# Side-chain substitutions in a nanobody designed against PGDYG protein

The starting design was a 112-residue nanobody (VHH) modelled against PGDYG protein. All structures and outcomes here were computed by structure prediction rather than measured, and real binding may differ.

Target sequence: MNYKVEVKCQAVQFDGNLVNMPNWFLDRFAVAKQNNEWLLFDDDNGESVIQLGDYVVLYPDDGLEIVPADVFATRFTAYA

Starting nanobody sequence: EVQLVESGGGLVQAGGSLRLSCVASGIDLEDKALAWYRQPPGNERDWVATIFRSLRAYADSVKGRFTVSRDNAKNTLYLQMNSLEPEDTATYYCWDQRDNIWGQGTLVTVSS

Folding the sequences together gives this model.
């Protein structure tokens, strides 16, 4: 038998402007800009490189994924 | 009024040390993501170090030489800079991520 499950997550598109980031992002992550490169830090997942336009995805188990915008559009569906 | 004020910059010979301070007023620094950036002459502002809760992170060019710390009782962020090199010459700024507040900067000049 093959099984699947839907996983609900929070996500935000990173644009380099922290005013646009929600509180859950700002409470969880530190952001740095080094040599035209953006870095994202958190205690659980360490350092990640992030590009403008990437989505930062936070899963219920505190898992972090950084997803390019075109990949995000094909893999994720908004819900109410 | 909310301010971050850097101090401790100056002229120092290569191999020397300086300790920078960033004193906050009007806000509490405890538990905030705080960073040091530096702007070399004629260049863009570039990341140096970050402190956030237990996290301490450093640019590769300063690892092992610089240490970021904070003293919550004094509402002050510090940068201890050891084994200074001429390439460390810059204006150093502190930054409070949550409130998006920068200090005015303190100039560090490292002579060879």
């Amino acid at each position: 038998m093959n099984y699947k499950v839907e996983v609900k997550c929070q996500a935000v598109q990173f644009d380099g402007n922290l005013v646009n980031m929600p509180n859950w992002f700002l409470d969880r992550f530190a952001v740095a800009k080094q040599n035209n490169e953006w870095l994202l830090f958190d205690d659980d997942n360490g350092e990640s490189v992030i590009q403008l336009g990437d989505y930062v995805v936070l899963y219920p188990d505190d898992g972090l994924e950084i997803v390019p915008a075109d990949v995000f559009a094909t893999r994720f569906t908004a819900y109410a | 009024e909310v301010q971050l004020v850097e101090s401790g910059g100056g002229l120092v010979q290569a191999g020397g040390s300086l300790r920078l301070s960033c004193v906050a007023s009007g806000i509490d620094l405890e538990d905030k993501a705080l960073a040091w950036y530096r702007q070399p002459p004629g260049n863009e502002r570039d990341w140096v170090a970050t402190i956030f809760r237990s996290l301490r992170a450093y640019a590769d060019s300063v690892k092992g030489r610089f240490t970021v710390s904070r003293d919550n009782a004094k509402n002050t962020l510090y940068l201890q800079m050891n084994s200074l090199e001429p390439e460390d010459t810059a204006t150093y700024y502190c930054w409070d991520q949550r409130d998006n507040i920068w200090g005015q900067g303190t100039l560090v000049t490292v002579s060879s």

Numbering runs sequentially along each chain, without an antibody scheme. The nanobody lay across the target's strands, with framework Trp47 against target Ala32, Gln34, Leu39 and Phe41. CDR1 touched target Ala30, while CDR2 covered target residues 27–30 and Phe41. CDR3 reached the helical target residues Leu18, Asn23, Leu26 and Asp27.

Each mutant was compared with the parent sequence, meaning the best design up to that point. All substitutions were in the nanobody.

## 1. p.Phe52Pro, p.Ala57Asp and p.Ala59Val

In CDR2, Phe52 rested on target Arg28, Phe29 and Ala30, Ala57 met target Phe41, and Ala59 grazed target Gln34. The mutant was a poorer predicted binder and was discarded. Pro52 touched target Ala30, Phe41 and Asp42, and Val59 pressed against Gln34. Asp57 lay near target Glu47, so charge repulsion may have contributed.

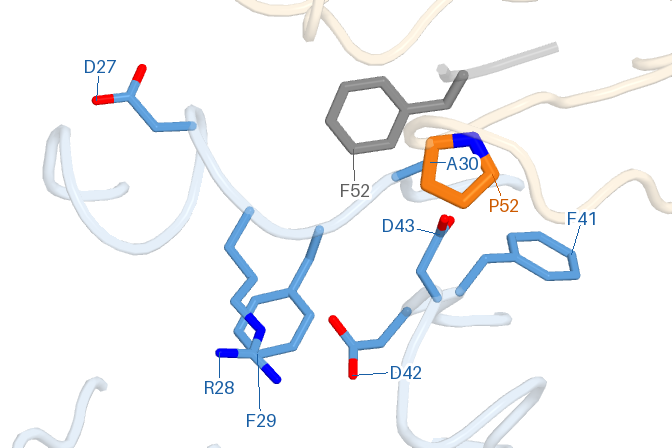
The p.Phe52Pro substitution near target Ala30, Phe41 and Asp42, with the old side chain gray, the new one orange and target residues blue. Here and below, any dashes link polar atoms that lie close in one sampled model; the text follows the consensus of the predictions, so the two can differ.

## 2. p.Thr50Arg, p.Phe52Ile and p.Arg98Leu

Thr50 and Phe52 both bordered target Ala30. In CDR3, Arg98 hydrogen-bonded to target Asn23, touched Leu26 and formed a salt bridge with Asp27. Predicted binding was far weaker, and the parent sequence stayed. The model could not place this mutant reliably, so no contacts could explain the loss.

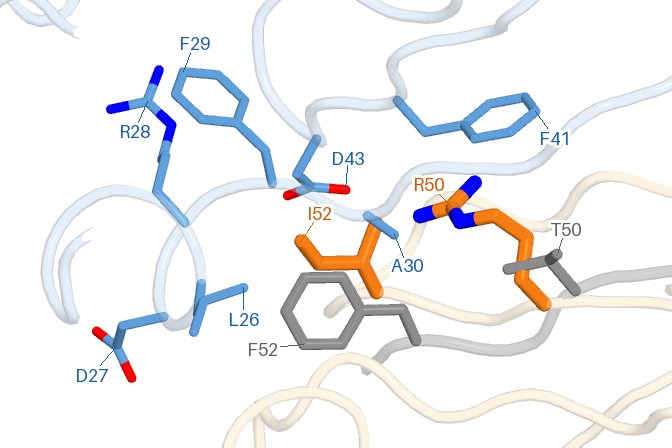
The p.Phe52Ile and p.Thr50Arg substitutions with target Phe29, Ala30 and Phe41.

## 3. p.Ala57Trp, p.Gln97Tyr and p.Arg98Lys

Ala57 met target Phe41, and Arg98 linked target Asn23 and Asp27. Gln97, in CDR3, touched target Leu18 and Ala30 and hydrogen-bonded to the backbone of Phe29 and Val31. This mutant ranked far lower and was dropped. Trp57 still met Phe41 and Lys98 kept the salt bridge, but the bonds to target Asn23 and Val31 disappeared. Tyr97 made broader contact, which perhaps could not replace those polar links.

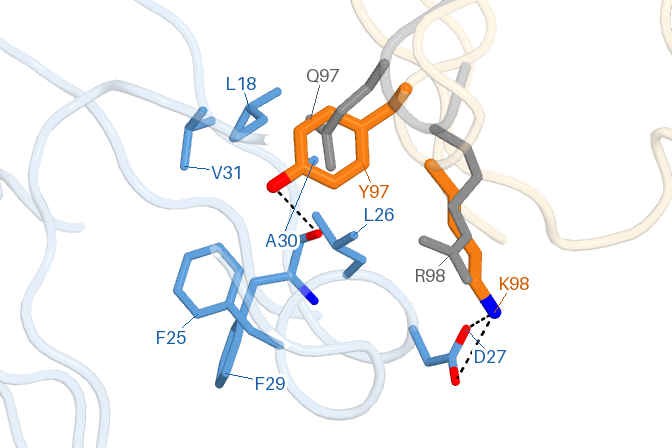
The p.Gln97Tyr and p.Arg98Lys substitutions with target Leu18, Asp27, Phe29 and Val31.

## 4. p.Ala33Ile, p.Arg53Pro and p.Ser54Arg

Ala33, in CDR1, touched target Ala30. In CDR2, Arg53 hydrogen-bonded to the backbone of target Asp27, and Ser54 skimmed target Asp43. The predicted effect was positive, and this mutant became the parent sequence.

Ile33 reached target Arg28 and Phe29, while Pro53 only brushed Asp43. Arg54 bonded to Asp43 through its backbone and formed salt bridges with target Asp43 and Asp44. Phe52 also gained target Phe41, Asp42 and Asp43. CDR2 seemed to fit this acidic loop better, although no single substitution could be credited.

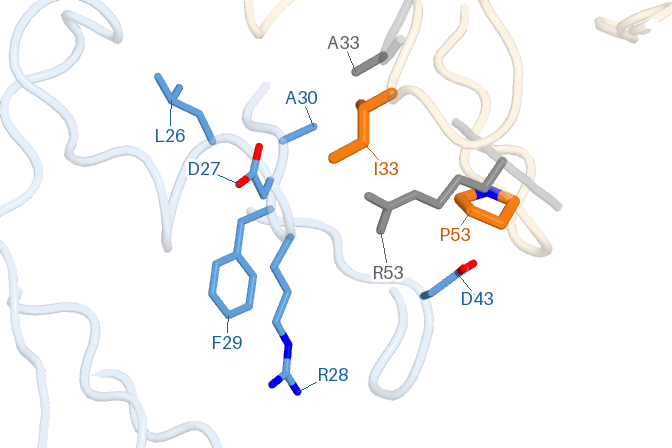
The p.Ala33Ile and p.Arg53Pro substitutions with target Arg28, Phe29 and Asp43.

## 5. p.Gln97Lys

Gln97 now touched target Leu18, Leu26 and Ala30 and bonded to the backbone of Leu26 and Phe29. With lysine, predicted binding was weaker, so glutamine stayed. Both hydrogen bonds survived, although packing against target Leu26 did not. A charge probably suited these hydrophobic surroundings less well than a neutral amide.

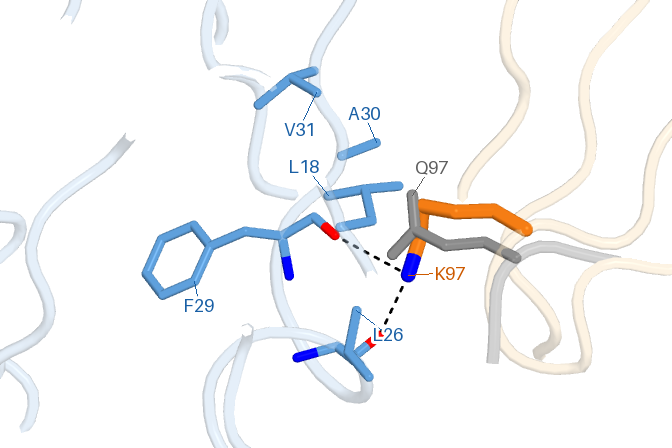
The p.Gln97Lys substitution with target Leu18, Leu26, Phe29 and Ala30.

## 6. p.Pro53Lys

Pro53 made only glancing contact with target Asp43. The mutant ranked lower and was set aside. Lys53 gained a salt bridge with Asp43, but neighbouring Phe52 lost target Phe29 and Ala30. Proline restricts the backbone, and its effect on loop shape may have outweighed an added charge pair.

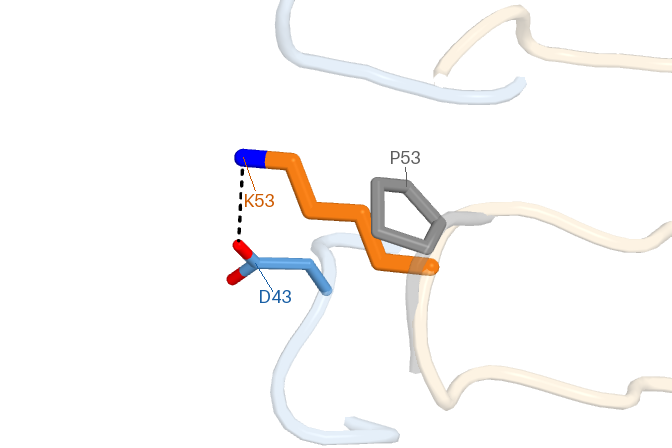
The p.Pro53Lys substitution beside target Asp43.

## 7. p.Pro53Asn, p.Ala57Val and p.Arg98Lys

Pro53 bordered target Asp43, Ala57 met target Phe41, and Arg98 engaged target Asn23 and Asp27. The result was a much poorer predicted binder, which was not kept. Asn53 hydrogen-bonded to Asp43 and Val57 retained Phe41. Lys98 again held the salt bridge but lost Asn23. That loss, the removal of proline, or both may have mattered.

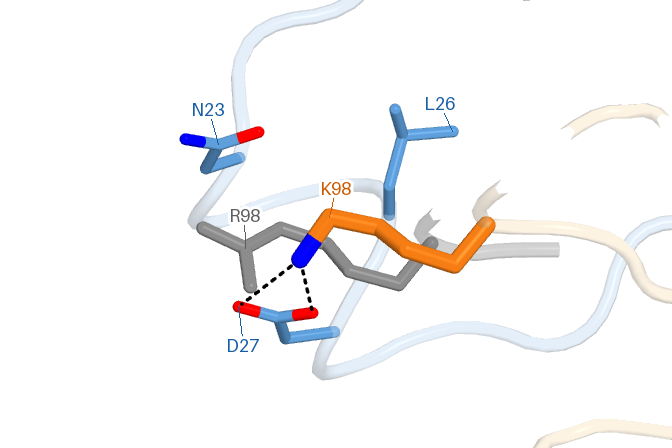
The p.Arg98Lys substitution with target Asn23, Leu26 and Asp27.

## 8. p.Ala57Tyr

Ala57 offered a methyl group to target Phe41. Tyrosine left the ranking essentially unchanged, and alanine was retained. Tyr57 added hydrogen bonds to the backbone of target Asp42 and Gly46, while nanobody Leu55 lost Phe41. The site apparently had room for a ring without rewarding it.

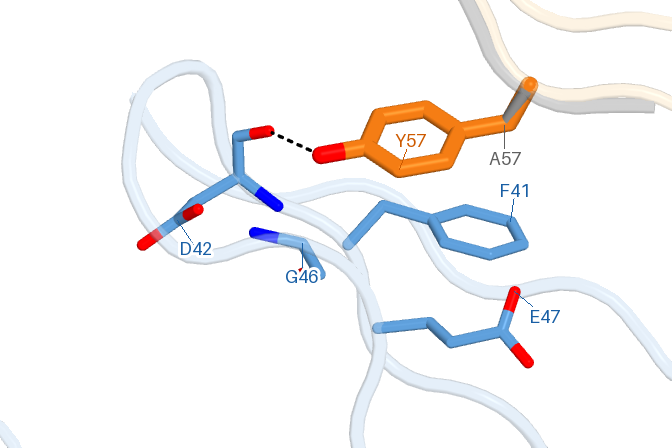
The p.Ala57Tyr substitution with target Phe41, Asp42 and Gly46.

## 9. p.Phe52Tyr, p.Arg98Thr and p.Asn100Gly

Phe52 spanned target Phe29, Ala30 and residues 41–43. Arg98 engaged target Asn23 and Asp27, and Asn100, also in CDR3, grazed target Val19. The predicted effect was strongly negative, so the parent sequence stood. Tyr52 added hydrogen bonds to the target backbone, but Thr98 scarcely reached the helix and Gly100 made no lasting contact. Shortening residue 98 was a plausible, though unisolated, cause.

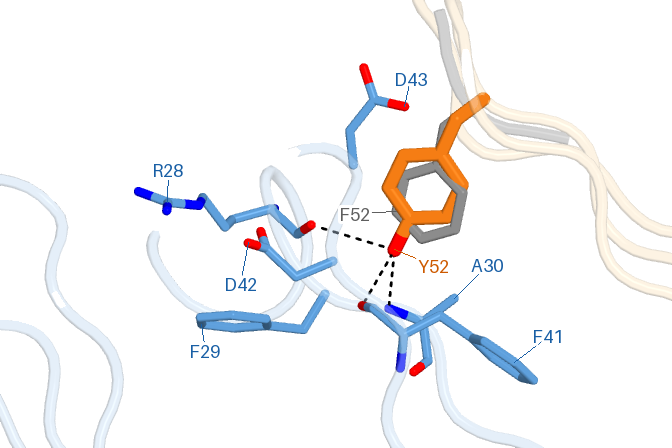
The p.Phe52Tyr substitution with target Arg28, Ala30 and Phe41.

## 10. p.Arg54Tyr

Arg54 formed salt bridges with target Asp43 and Asp44. Predicted binding stayed about the same, and arginine remained. Tyr54 lacked both salt bridges but preserved the packing and backbone hydrogen bond with Asp43, suggesting that the charge was dispensable.

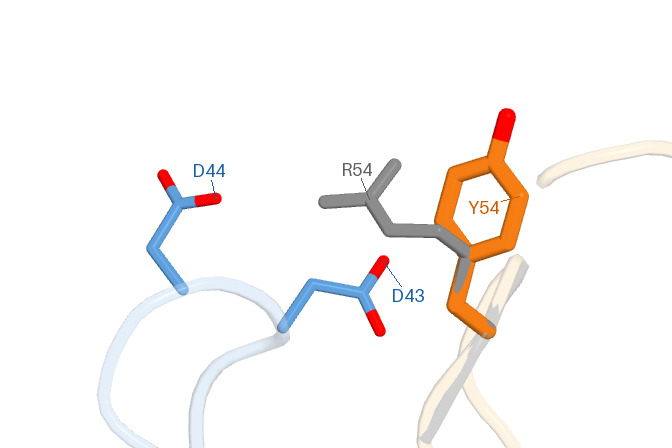
The p.Arg54Tyr substitution with target Asp43 and Asp44.

## 11. p.Ala59Ser

Ala59 lay just within reach of target Gln34. The predicted effect was neutral, and the substitution was not adopted. Ser59 was equally peripheral, and its hydroxyl found no target partner.

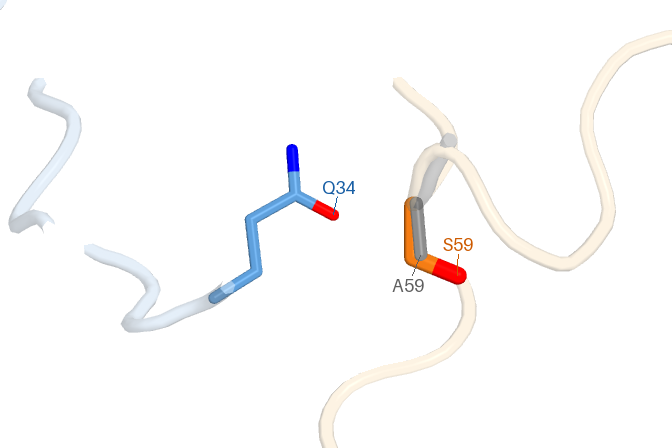
The p.Ala59Ser substitution beside target Gln34.

## 12. p.Ile33Val, p.Ala57Asn and p.Asn100Leu

Ile33 rested on target Arg28 and Phe29, Ala57 met target Phe41, and Asn100 skimmed target Val19. The mutant ranked lower and was discarded. Asn57 kept Phe41, but the shorter Val33 lost its hold on Arg28 and Phe29. Leu100 gained target Leu18 and Val19, while nanobody Trp95 lost Leu18. The lost packing may have outweighed the new.

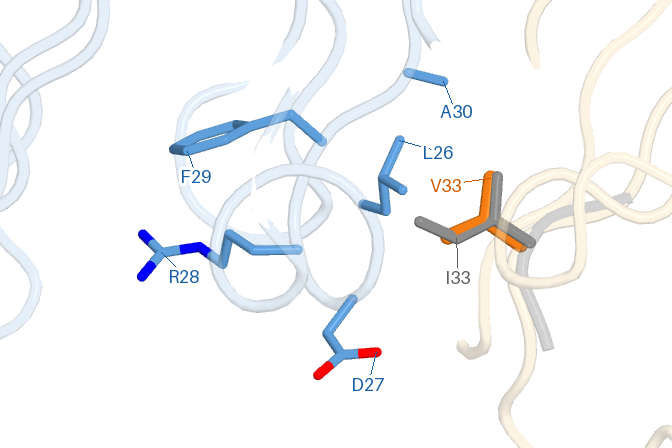
The p.Ile33Val substitution with target Asp27, Arg28, Phe29 and Ala30.

## 13. p.Ala59Pro

Ala59 lightly touched target Gln34. This mutant ranked about level with the parent sequence, which was kept. Pro59 sat more firmly against Gln34, but nanobody Trp47 lost that contact and Asp60 lost a hydrogen bond to target Asn35. Gains and losses perhaps cancelled.

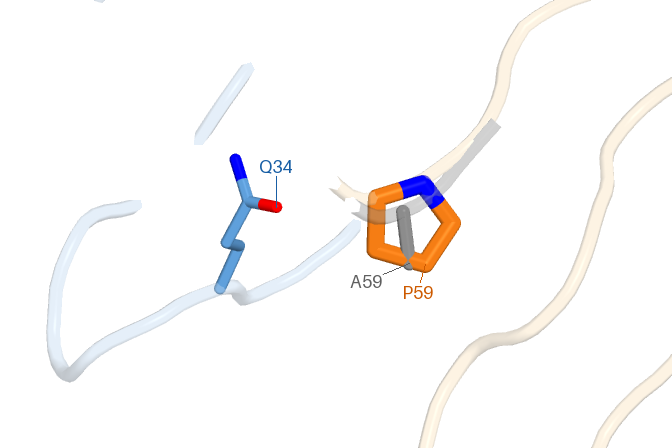
The p.Ala59Pro substitution beside target Gln34.

## 14. p.Phe52Leu

Phe52 lay between target Phe29, Ala30 and residues 41–43. The mutant was a better predicted binder and became the parent sequence. Leu52 touched only target Ala30, Phe41 and Asp42. Nearby, Ile33 gained Ala30, Pro53 settled against Asp43, and Gln97 bonded to the backbone of target Val31, although Gln97 lost some packing and Arg54 its Asp43 salt bridge.

The smaller side chain may have let its neighbours fit better. Size alone was an incomplete explanation, since proline and isoleucine had appeared here in lower-ranking mutants, albeit with other substitutions.

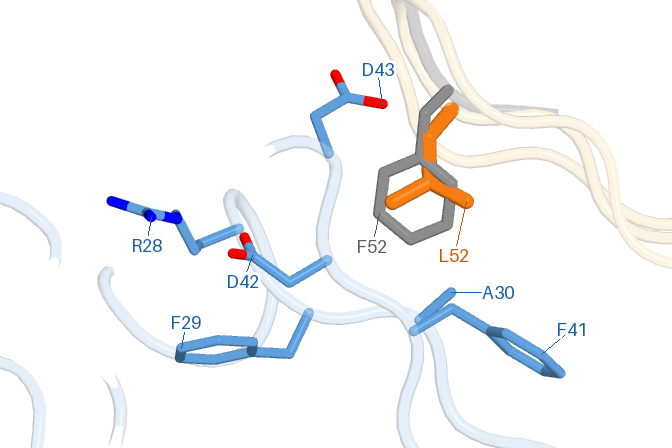
The p.Phe52Leu substitution with target Ala30, Phe41 and Asp42.

## 15. p.Ile33Tyr, p.Arg54Met and p.Leu55Ala

Ile33 covered target residues 28–30, Arg54 paired with target Asp44, and Leu55 touched target Asp42. Predicted binding was weaker, and the mutant was dropped. Tyr33 hydrogen-bonded to the backbone of target Asp27 and Arg28, while Gln97 lost its bond to target Leu26. Met54 and Ala55 kept their backbone bonds to Asp43 but lost Asp44 and Asp42, respectively. Because the charge at 54 had seemed dispensable, the other two substitutions were likelier causes.

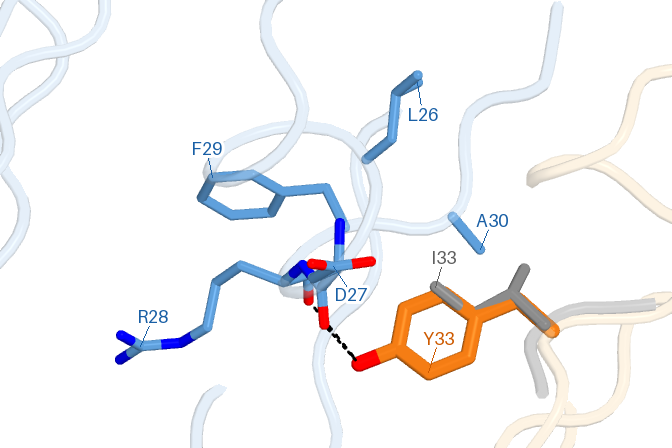
The p.Ile33Tyr substitution with target Asp27, Arg28, Phe29 and Ala30.

## 16. p.Ile33Leu, p.Ala57Gly and p.Arg98Tyr

Ile33 covered target residues 28–30, Ala57 met target Phe41, and Arg98 engaged target Asn23, Leu26 and Asp27. The predicted effect was negligible, so the parent sequence remained. Leu33 reproduced isoleucine's contacts, and Gly57 hardly reached Phe41. Tyr98 lay against all three helical residues without a salt bridge or hydrogen bond, suggesting that covering this surface mattered more than charge.

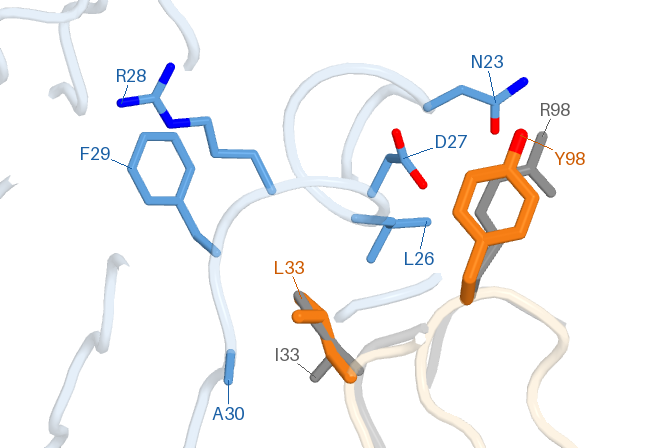
The p.Ile33Leu and p.Arg98Tyr substitutions with target Asn23 and residues 26–30.

## The final design and the target's preferences

Mutant 14 was the best design, carrying p.Ala33Ile, p.Phe52Leu, p.Arg53Pro and p.Ser54Arg. It ranked far higher than the starting design, and its interface was predicted with confidence.

Final nanobody sequence: EVQLVESGGGLVQAGGSLRLSCVASGIDLEDKILAWYRQPPGNERDWVATILPRLRAYADSVKGRFTVSRDNAKNTLYLQMNSLEPEDTATYYCWDQRDNIWGQGTLVTVSS

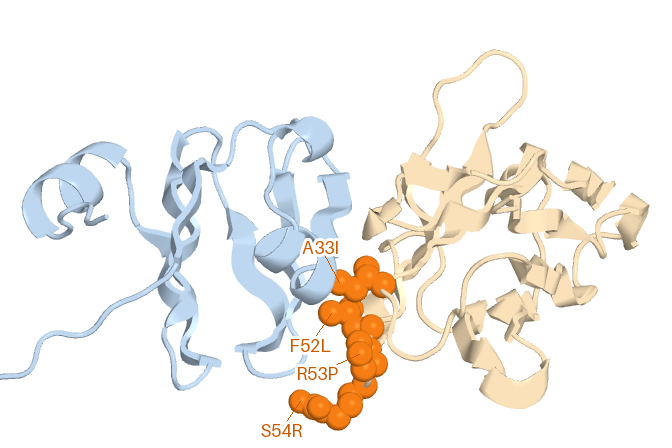
The final complex, with the target pale blue, the nanobody pale orange and side chains differing from the start as orange spheres.

The predictions favored medium-sized aliphatic side chains on the target's central surface: isoleucine or leucine at nanobody position 33 against target residues 28–30, and leucine at 52 against target Ala30 and Phe41. Trp47 and Trp95, never varied, supplied aromatic contacts with the target's strands and Leu18, respectively.

At the target's acidic loop, the predictions favored Pro53, with residues 54 and 55 bonding to Asp43 through their backbones. At the helix, they favored neutral Gln97 bonding to the target backbone, and a large, flat-ended residue at 98, arginine or possibly tyrosine, reaching target Asn23 as well as Asp27. Positions 54, 57 and 59 tolerated some variation without gain.

The predictions argued against lysine at 53 or 97. Less certainly, because other substitutions accompanied them, they disfavored lysine, leucine or threonine at 98, valine or tyrosine at 33, and aspartate at 57 near target Glu47.